Side-chain edits in a minibinder against a four helix bundle protein

The target is a four helix bundle protein from Bacteroidota.

Target sequence: MHEEHLNPRQMPLFQKGREIYDLTQKISDLIPDDDRRLASSKAFMLEDAAMLSVKVAGAEGGDLYDIRMECATLIRKAARDLQNHCNTLTMFGFEHIHYLHLIKEALEEYRLLFVEWVKTFDAWNYAVDRWGLFNPPGVQPDDPDPERGLDGF

Starting binder sequence: MSRMEYYYKLSRAKSIIFSGAILYGIKGDEESEQEYIDAIELALEIAGSPRADEIVGKAKEIIEKYKDEDLKKARDLTYVLAKKEDKESLAEQR

Folding the sequences together gives this model.
Amino acid sequence: MHEEHLNPRQMPLFQKGREIYDLTQKISDLIPDDDRRLASSKAFMLEDAAMLSVKVAGAEGGDLYDIRMECATLIRKAARDLQNHCNTLTMFGFEHIHYLHLIKEALEEYRLLFVEWVKTFDAWNYAVDRWGLFNPPGVQPDDPDPERGLDGF
Amino acid sequence: MSRMEYYYKLSRAKSIIFSGAILYGIKGDEESEQEYIDAIELALEIAGSPRADEIVGKAKEIIEKYKDEDLKKARDLTYVLAKKEDKESLAEQR
Repeated sequence: MHEEHLNPRQMPLFQKGREIYDLTQKISDLIPDDDRRLASSKAFMLEDAAMLSVKVAGAEGGDLYDIRMECATLIRKAARDLQNHCNTLTMFGFEHIHYLHLIKEALEEYRLLFVEWVKTFDAWNYAVDRWGLFNPPGVQPDDPDPERGLDGF
Repeated sequence: MSRMEYYYKLSRAKSIIFSGAILYGIKGDEESEQEYIDAIELALEIAGSPRADEIVGKAKEIIEKYKDEDLKKARDLTYVLAKKEDKESLAEQR
């Protein structure tokens, strides 16, 4: 039932996203305020890291294929942007490199969980994406919406 | 409205509320609190709720009552309240 799917806090992917956010908070706290190149990454990193759990919840709550795919693409962008910010900190001499190693390891584990999570999206549980971006295989933007998959009220 | 249109509106509202609730639970600051209230209001607009102002008001009262003592309780009670209203409002439009 979709209500039982609406508890994302128990999902390994969600929990890994929360771990990454906590590491990002620690990194953010350690960025010196007086280095403008490093300081510019603080708020962006926290926003990116938050998406790794927030959009898991959004996908599970939305349930329909195109909503899940939309959330997944936002997660993918946030994860890549966060990795880029970590690379910037390394390039400009951020001193606490062990936290950068921890977050990069967590991001790789997140990616592995993400790949398995995307495989769980039910290609039969969809509304037609009239923009043509997030339809299951074989579904065209002008196709009629399916009747299958609707729960009773 | 069609059954798929009904289900899509409900699904979209749930996605919005879930995202807002989780962000509020993570950050717990005034900005995320306001974003969560805005998410509830938007979800109720999608659902076409005639009780939107009442439900938003109740959500604010719950947050003020619990946020300093138990942020997760504030989040969870308002989530359940908003989710119930979305479902009931869309069902009434069928």

All structures and binding effects described here are computed predictions, and none has been measured.

Step 1. The starting design, the first baseline, receives Ser15Asp. Binder Ser15, in helix 1, lies against target Gly58 and hydrogen bonds to its backbone. Predicted affinity following this edit turns out far lower, and the baseline stands. The variant cannot be placed reliably on the target. Probably a larger, charged side chain fits poorly so close to the target's backbone.

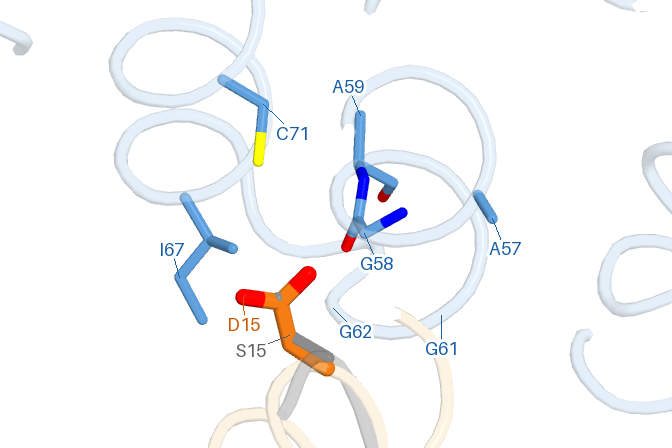
Ser15Asp overlaid on the baseline pose near target Gly58, with the old side chain gray, the new one orange and target residues blue. Dashes in these pictures mark polar contacts in a single prediction; the text follows the consensus of the predictions, so the two can differ.

Step 2. Ser11Asn and Ile26Thr are made together in helix 1. Binder Ser11 touches target Leu64, and binder Ile26 rests on target Arg18 and Tyr21. According to the structural model, the pair greatly decreases binding, and it is dropped. No dependable bound arrangement emerges. Crowding at position 11 or loss of nonpolar surface at 26 could be responsible.

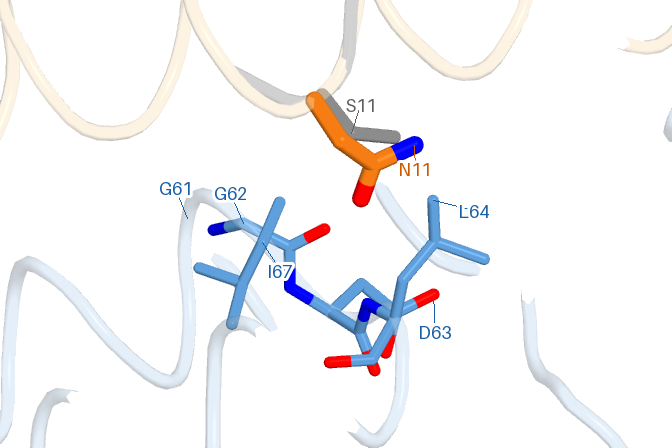
Ser11Asn overlaid on the baseline pose near target Gly62 and Leu64.

Step 3. Tyr6Lys replaces a helix 1 ring that leans on target Phe153. The variant behaves in the prediction as an improved binder and becomes the baseline. Binder Lys6 makes no lasting contact here, but binder Arg3 gains a hydrogen bond to the backbone of target Leu150, and binder Leu90 meets target Phe153. Removing the ring may let this target loop settle differently.

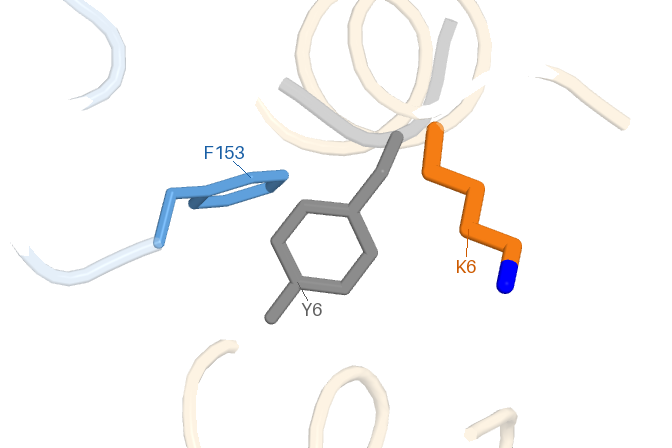
Tyr6Lys beside target Phe153.

Step 4. Tyr7Arg is combined with Asp86Val. Binder Tyr7, in helix 1, contacts target loop residues Leu64, Leu150 and Phe153, while binder Asp86, in helix 4, has no regular partner on the target. Computed affinity turns out higher, and both edits join the baseline. Binder Arg7 keeps the tyrosine's partners, reaches target Gly149 and hydrogen bonds to target Asn125. Binder Ser11 also gains a hydrogen bond to the backbone of target Gly62. Arginine's long stem and polar tip plausibly suit these loops, though its effect is not separated from the valine's.

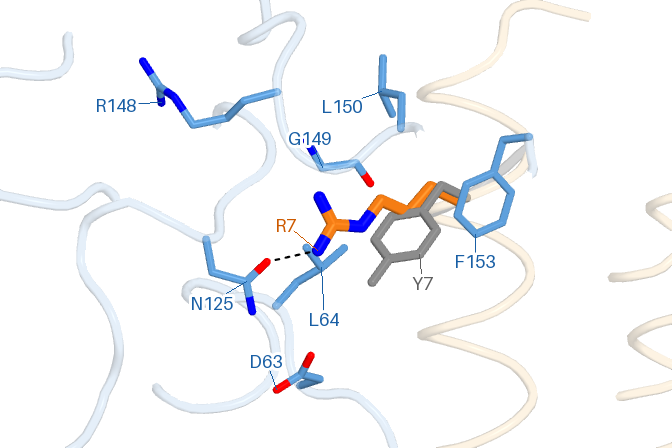
Tyr7Arg among target Leu64, Asn125, Gly149, Leu150 and Phe153.

Step 5. Arg7Ile and Ile22Leu alter distant parts of helix 1. Binder Arg7 holds the loop contacts just described, and binder Ile22 sits against target Arg9, Phe14, Val54 and Ala57. In the model, the edits sharply decrease binding, and neither is kept. Binder Ile7 retains only target Leu150 and Phe153, and binder Leu22 only target Phe14 and Ala57. Shorter reach at one site and altered branching at the other may both contribute.

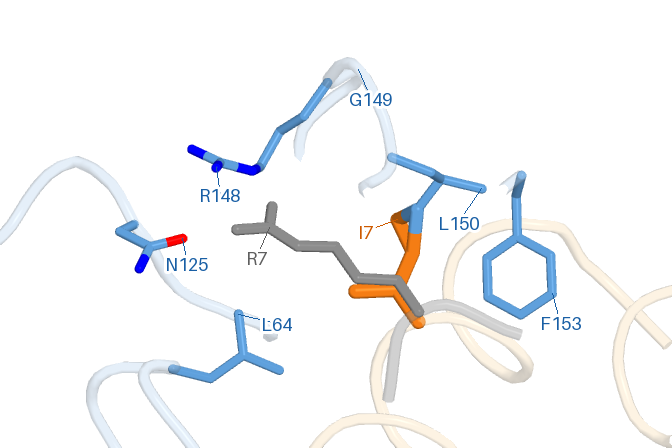
Arg7Ile with target Leu64, Asn125, Leu150 and Phe153.

Step 6. Arg12Ala accompanies Phe18Ile, both in helix 1. Binder Arg12 lies on target Ile67 and forms a salt bridge with target Glu70, while binder Phe18 touches target Pro8 and Ala57. The variant is predicted to bind about as well as the baseline, which stays. The alanine loses the bridge and only grazes target Ile67, and the isoleucine meets target His5, Leu6, Ala57 and Gly61. Either both old side chains are dispensable, or gains offset losses.

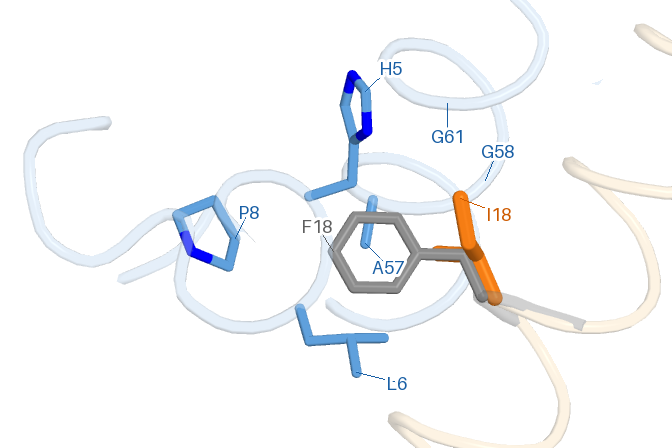
Phe18Ile near target His5, Leu6, Pro8, Ala57 and Gly61.

Step 7. Ser11Ile and Ser19Thr enlarge two helix 1 serines. Binder Ser11 touches target Leu64 and hydrogen bonds to the backbone of target Gly62, whereas binder Ser19 just brushes target Val54 and Gly58. Predicted affinity turns out much lower, and the edits are discarded. Binder Ile11 stays against the same residues without the hydrogen bond, and binder Thr19 rests on target Val54. Packing is lost between binder Arg7 and target Leu64, and between binder Ser15 and target Gly58. Together with step 2, this suggests little room at position 11, although neither step isolates it.

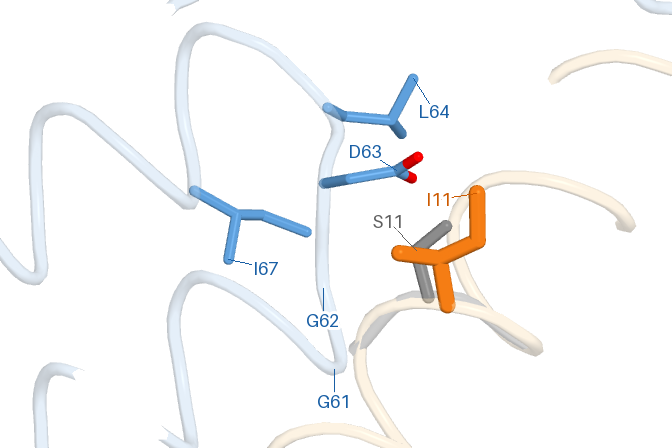
Ser11Ile beside target Gly62 and Leu64.

Step 8. Phe18Ala is paired with Arg75Val. Binder Phe18 contacts target Pro8 and Ala57, and binder Arg75, in helix 4, lies near the likewise positive target Arg9. According to the model, the pair increases binding, and both edits enter the baseline. Binder Ala18 keeps target Ala57, binder Val75 skims target Leu6 and Arg9, and binder Ile22 gains target Leu6 and Ser53. A closer fit or reduced repulsion could explain the gain, though binder Lys72 now brings its own positive charge near target Arg9.

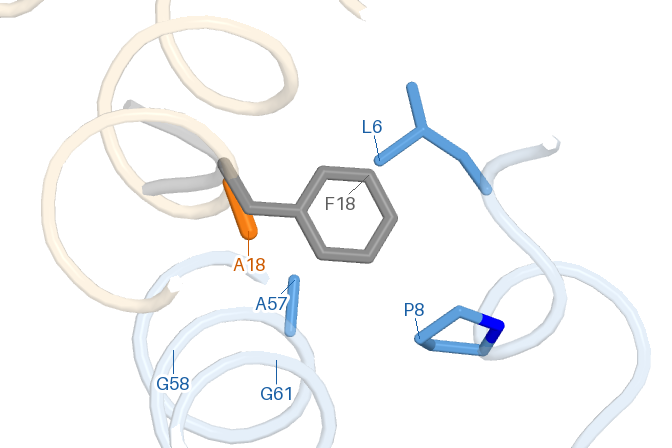
Phe18Ala with target Leu6, Pro8 and Ala57.

Step 9. Ser19Asp changes a serine in only glancing contact with target Val54, Lys55 and Gly58. The modelled variant binds much like the baseline and is not adopted. The aspartate touches target Val54, forms a salt bridge with target Lys55 and hydrogen bonds to the backbone of target Gly58. The cost of stripping water from the charge may cancel these additions.

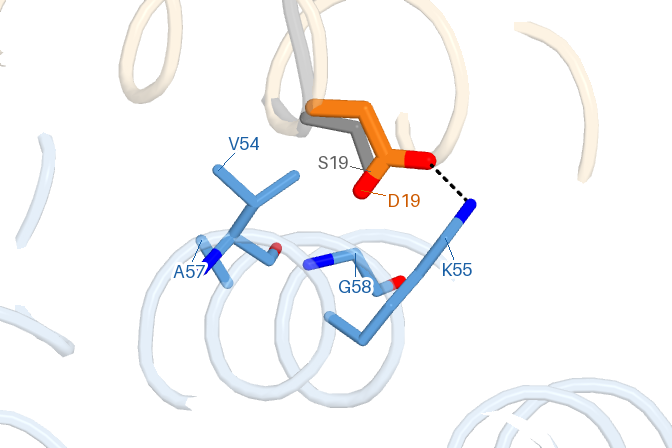
Ser19Asp near target Val54, Lys55 and Gly58.

Step 10. Arg12Leu replaces the arginine that contacts target Ile67 and pairs with target Glu70. Computed affinity turns out essentially unchanged, so the arginine stays. The leucine hardly reaches target Ile67 and cannot form the salt bridge, which suggests that the bridge contributes little.

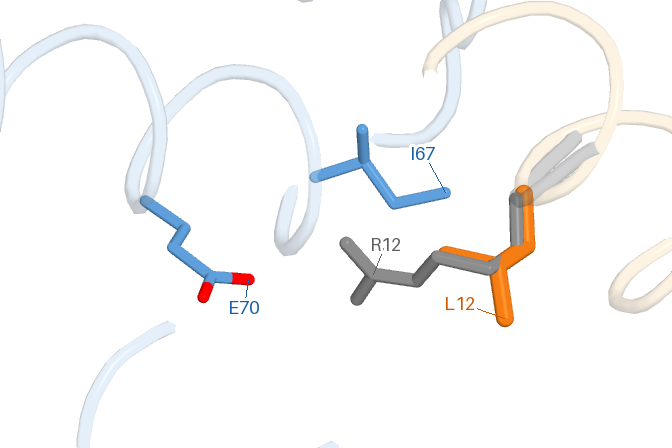
Arg12Leu beside target Ile67 and Glu70.

Step 11. Arg12Glu reverses the charge of that same arginine, next to target Ile67 and Glu70. In the structural model, the edit leaves binding about the same, and the baseline holds. The glutamate makes only faint contact with target Ile67. It can probably turn toward solvent, avoiding the negative charge of target Glu70.

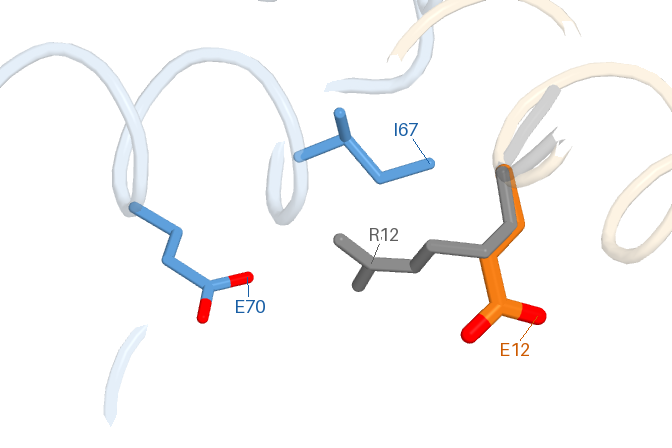
Arg12Glu beside target Ile67 and Glu70.

Step 12. Val80Asp alters a helix 4 residue resting on target Glu4. The variant behaves in the prediction as roughly equivalent to the baseline and is set aside. The aspartate hydrogen bonds to target His5, while binder Lys83 loses its hydrogen bond to the backbone of target Glu3. The exchange appears to be an even one.

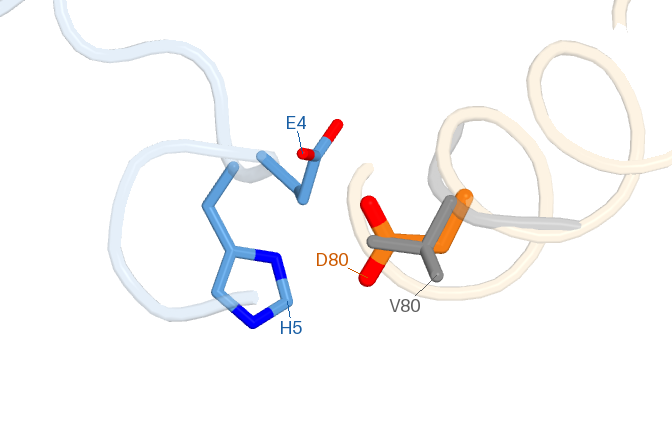
Val80Asp with target Glu4 and His5.

Step 13. Ile26Glu is made with Asp76Leu. Binder Ile26 lies against target Arg18 and Tyr21, and binder Asp76, in helix 4, forms a salt bridge with target Arg9. Predicted affinity turns out lower, and neither edit is retained. The glutamate forms salt bridges with target Arg9 and Arg18 but leaves target Tyr21, and the leucine finds no stable partner. Binder Ala18 also loses target Ala57, binder Ile22 loses target Leu6, and binder Arg12 loses its salt bridge. The new charge pairs seemingly fail to repay these losses, for which either edit could be responsible.

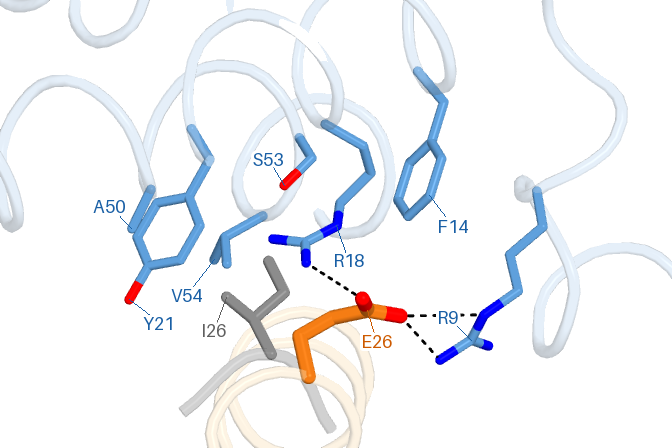
Ile26Glu among target Arg9, Arg18 and Tyr21.

Step 14. Ile22Phe enlarges a side chain surrounded by target Leu6, Phe14, Ser53, Val54 and Ala57. According to the model, binding is largely unaffected, and the isoleucine remains. The ring keeps target Phe14 and Ala57 and trades the others for target Pro8 and Arg9. Binder Ser19 gains a hydrogen bond to target Lys55, while binder Ser15, Tyr79 and Val80 lose some packing. The patch seems to accept a larger nonpolar group through adjustments nearby.

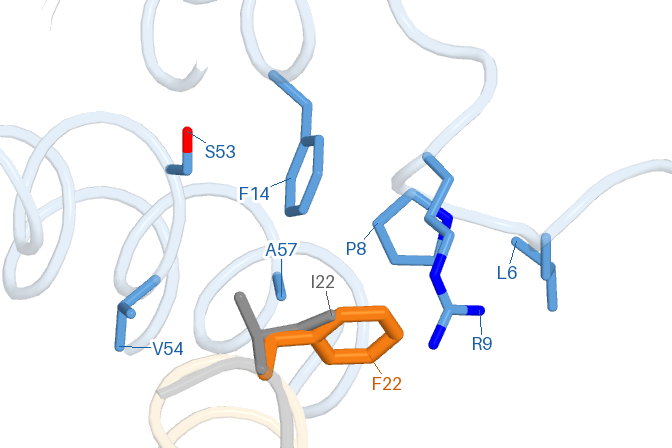
Ile22Phe with target Pro8, Arg9, Phe14, Val54 and Ala57.

Step 15. Lys14Phe is combined with Val80Asp. Binder Lys14, in helix 1, scarcely meets target Gly61, and binder Val80 contacts target Glu4. The variant is predicted to be about equivalent to the baseline, which is kept. The phenylalanine likewise only brushes target Gly61, and the aspartate just grazes target Glu4 and His5. Both positions probably lie at the margin of the interface.

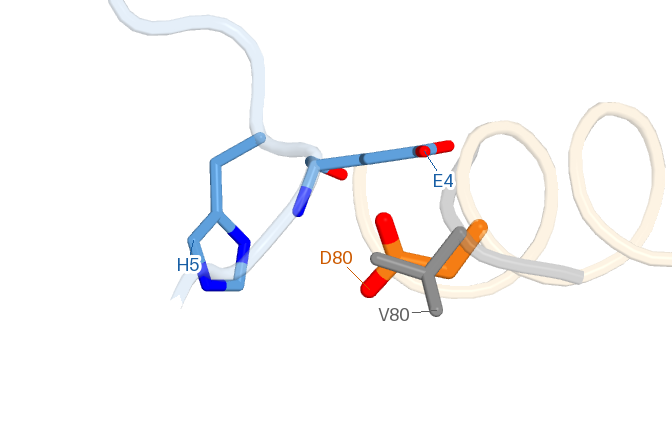
Val80Asp near target Glu4 and His5.

The best design overall is the baseline set in step 8, carrying Tyr6Lys, Tyr7Arg, Phe18Ala, Arg75Val and Asp86Val. It is predicted to bind far better than the start, and its interface is modelled with confidence.

Final binder sequence: MSRMEKRYKLSRAKSIIASGAILYGIKGDEESEQEYIDAIELALEIAGSPRADEIVGKAKEIIEKYKDEDLKKAVDLTYVLAKKEVKESLAEQR

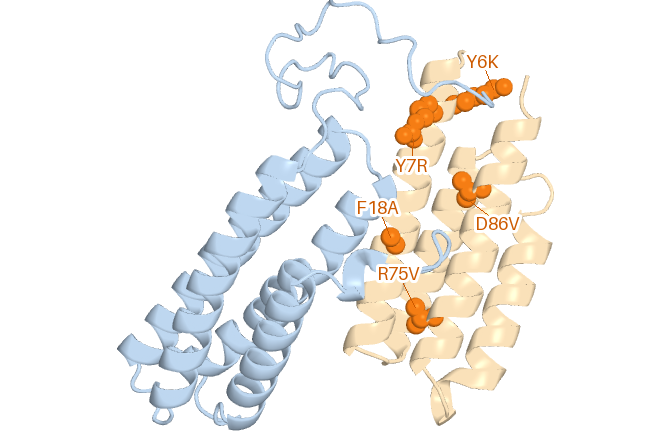
The whole final complex, with the target pale blue, the binder pale orange and side chains that differ from the start as orange spheres.

The predictions favor an interface carried by binder helix 1. At its beginning, binder Arg3, Met4, Arg7 and Tyr8 engage the target surface around Leu64, Ala127, Leu150 and Phe153. Lysine is preferred to tyrosine at binder position 6. Paired edits point to a long side chain with a polar tip at 7, although its hydrogen bond to target Asn125 is absent from the final model. In the middle of the helix, serines at 11 and 15 suit the target backbone at Gly62 and Gly58, and alanine suffices at 18. Farther along, the favored design has nonpolar residues at 22, 23 and 26, covering target Phe14, Val54 and Tyr21.

Binder helix 4 adds contacts near target Arg9, where the favored design keeps aspartate at 76 and has no charge at 75, though neither choice is tested alone. Binder positions 12, 14 and 80 tolerate the replacements tried, as 19 does aspartate, so a salt bridge need not bring a predicted gain. The predictions argue against aspartate at 15 and, less directly, against enlarging 11, shortening 7 or making 26 polar.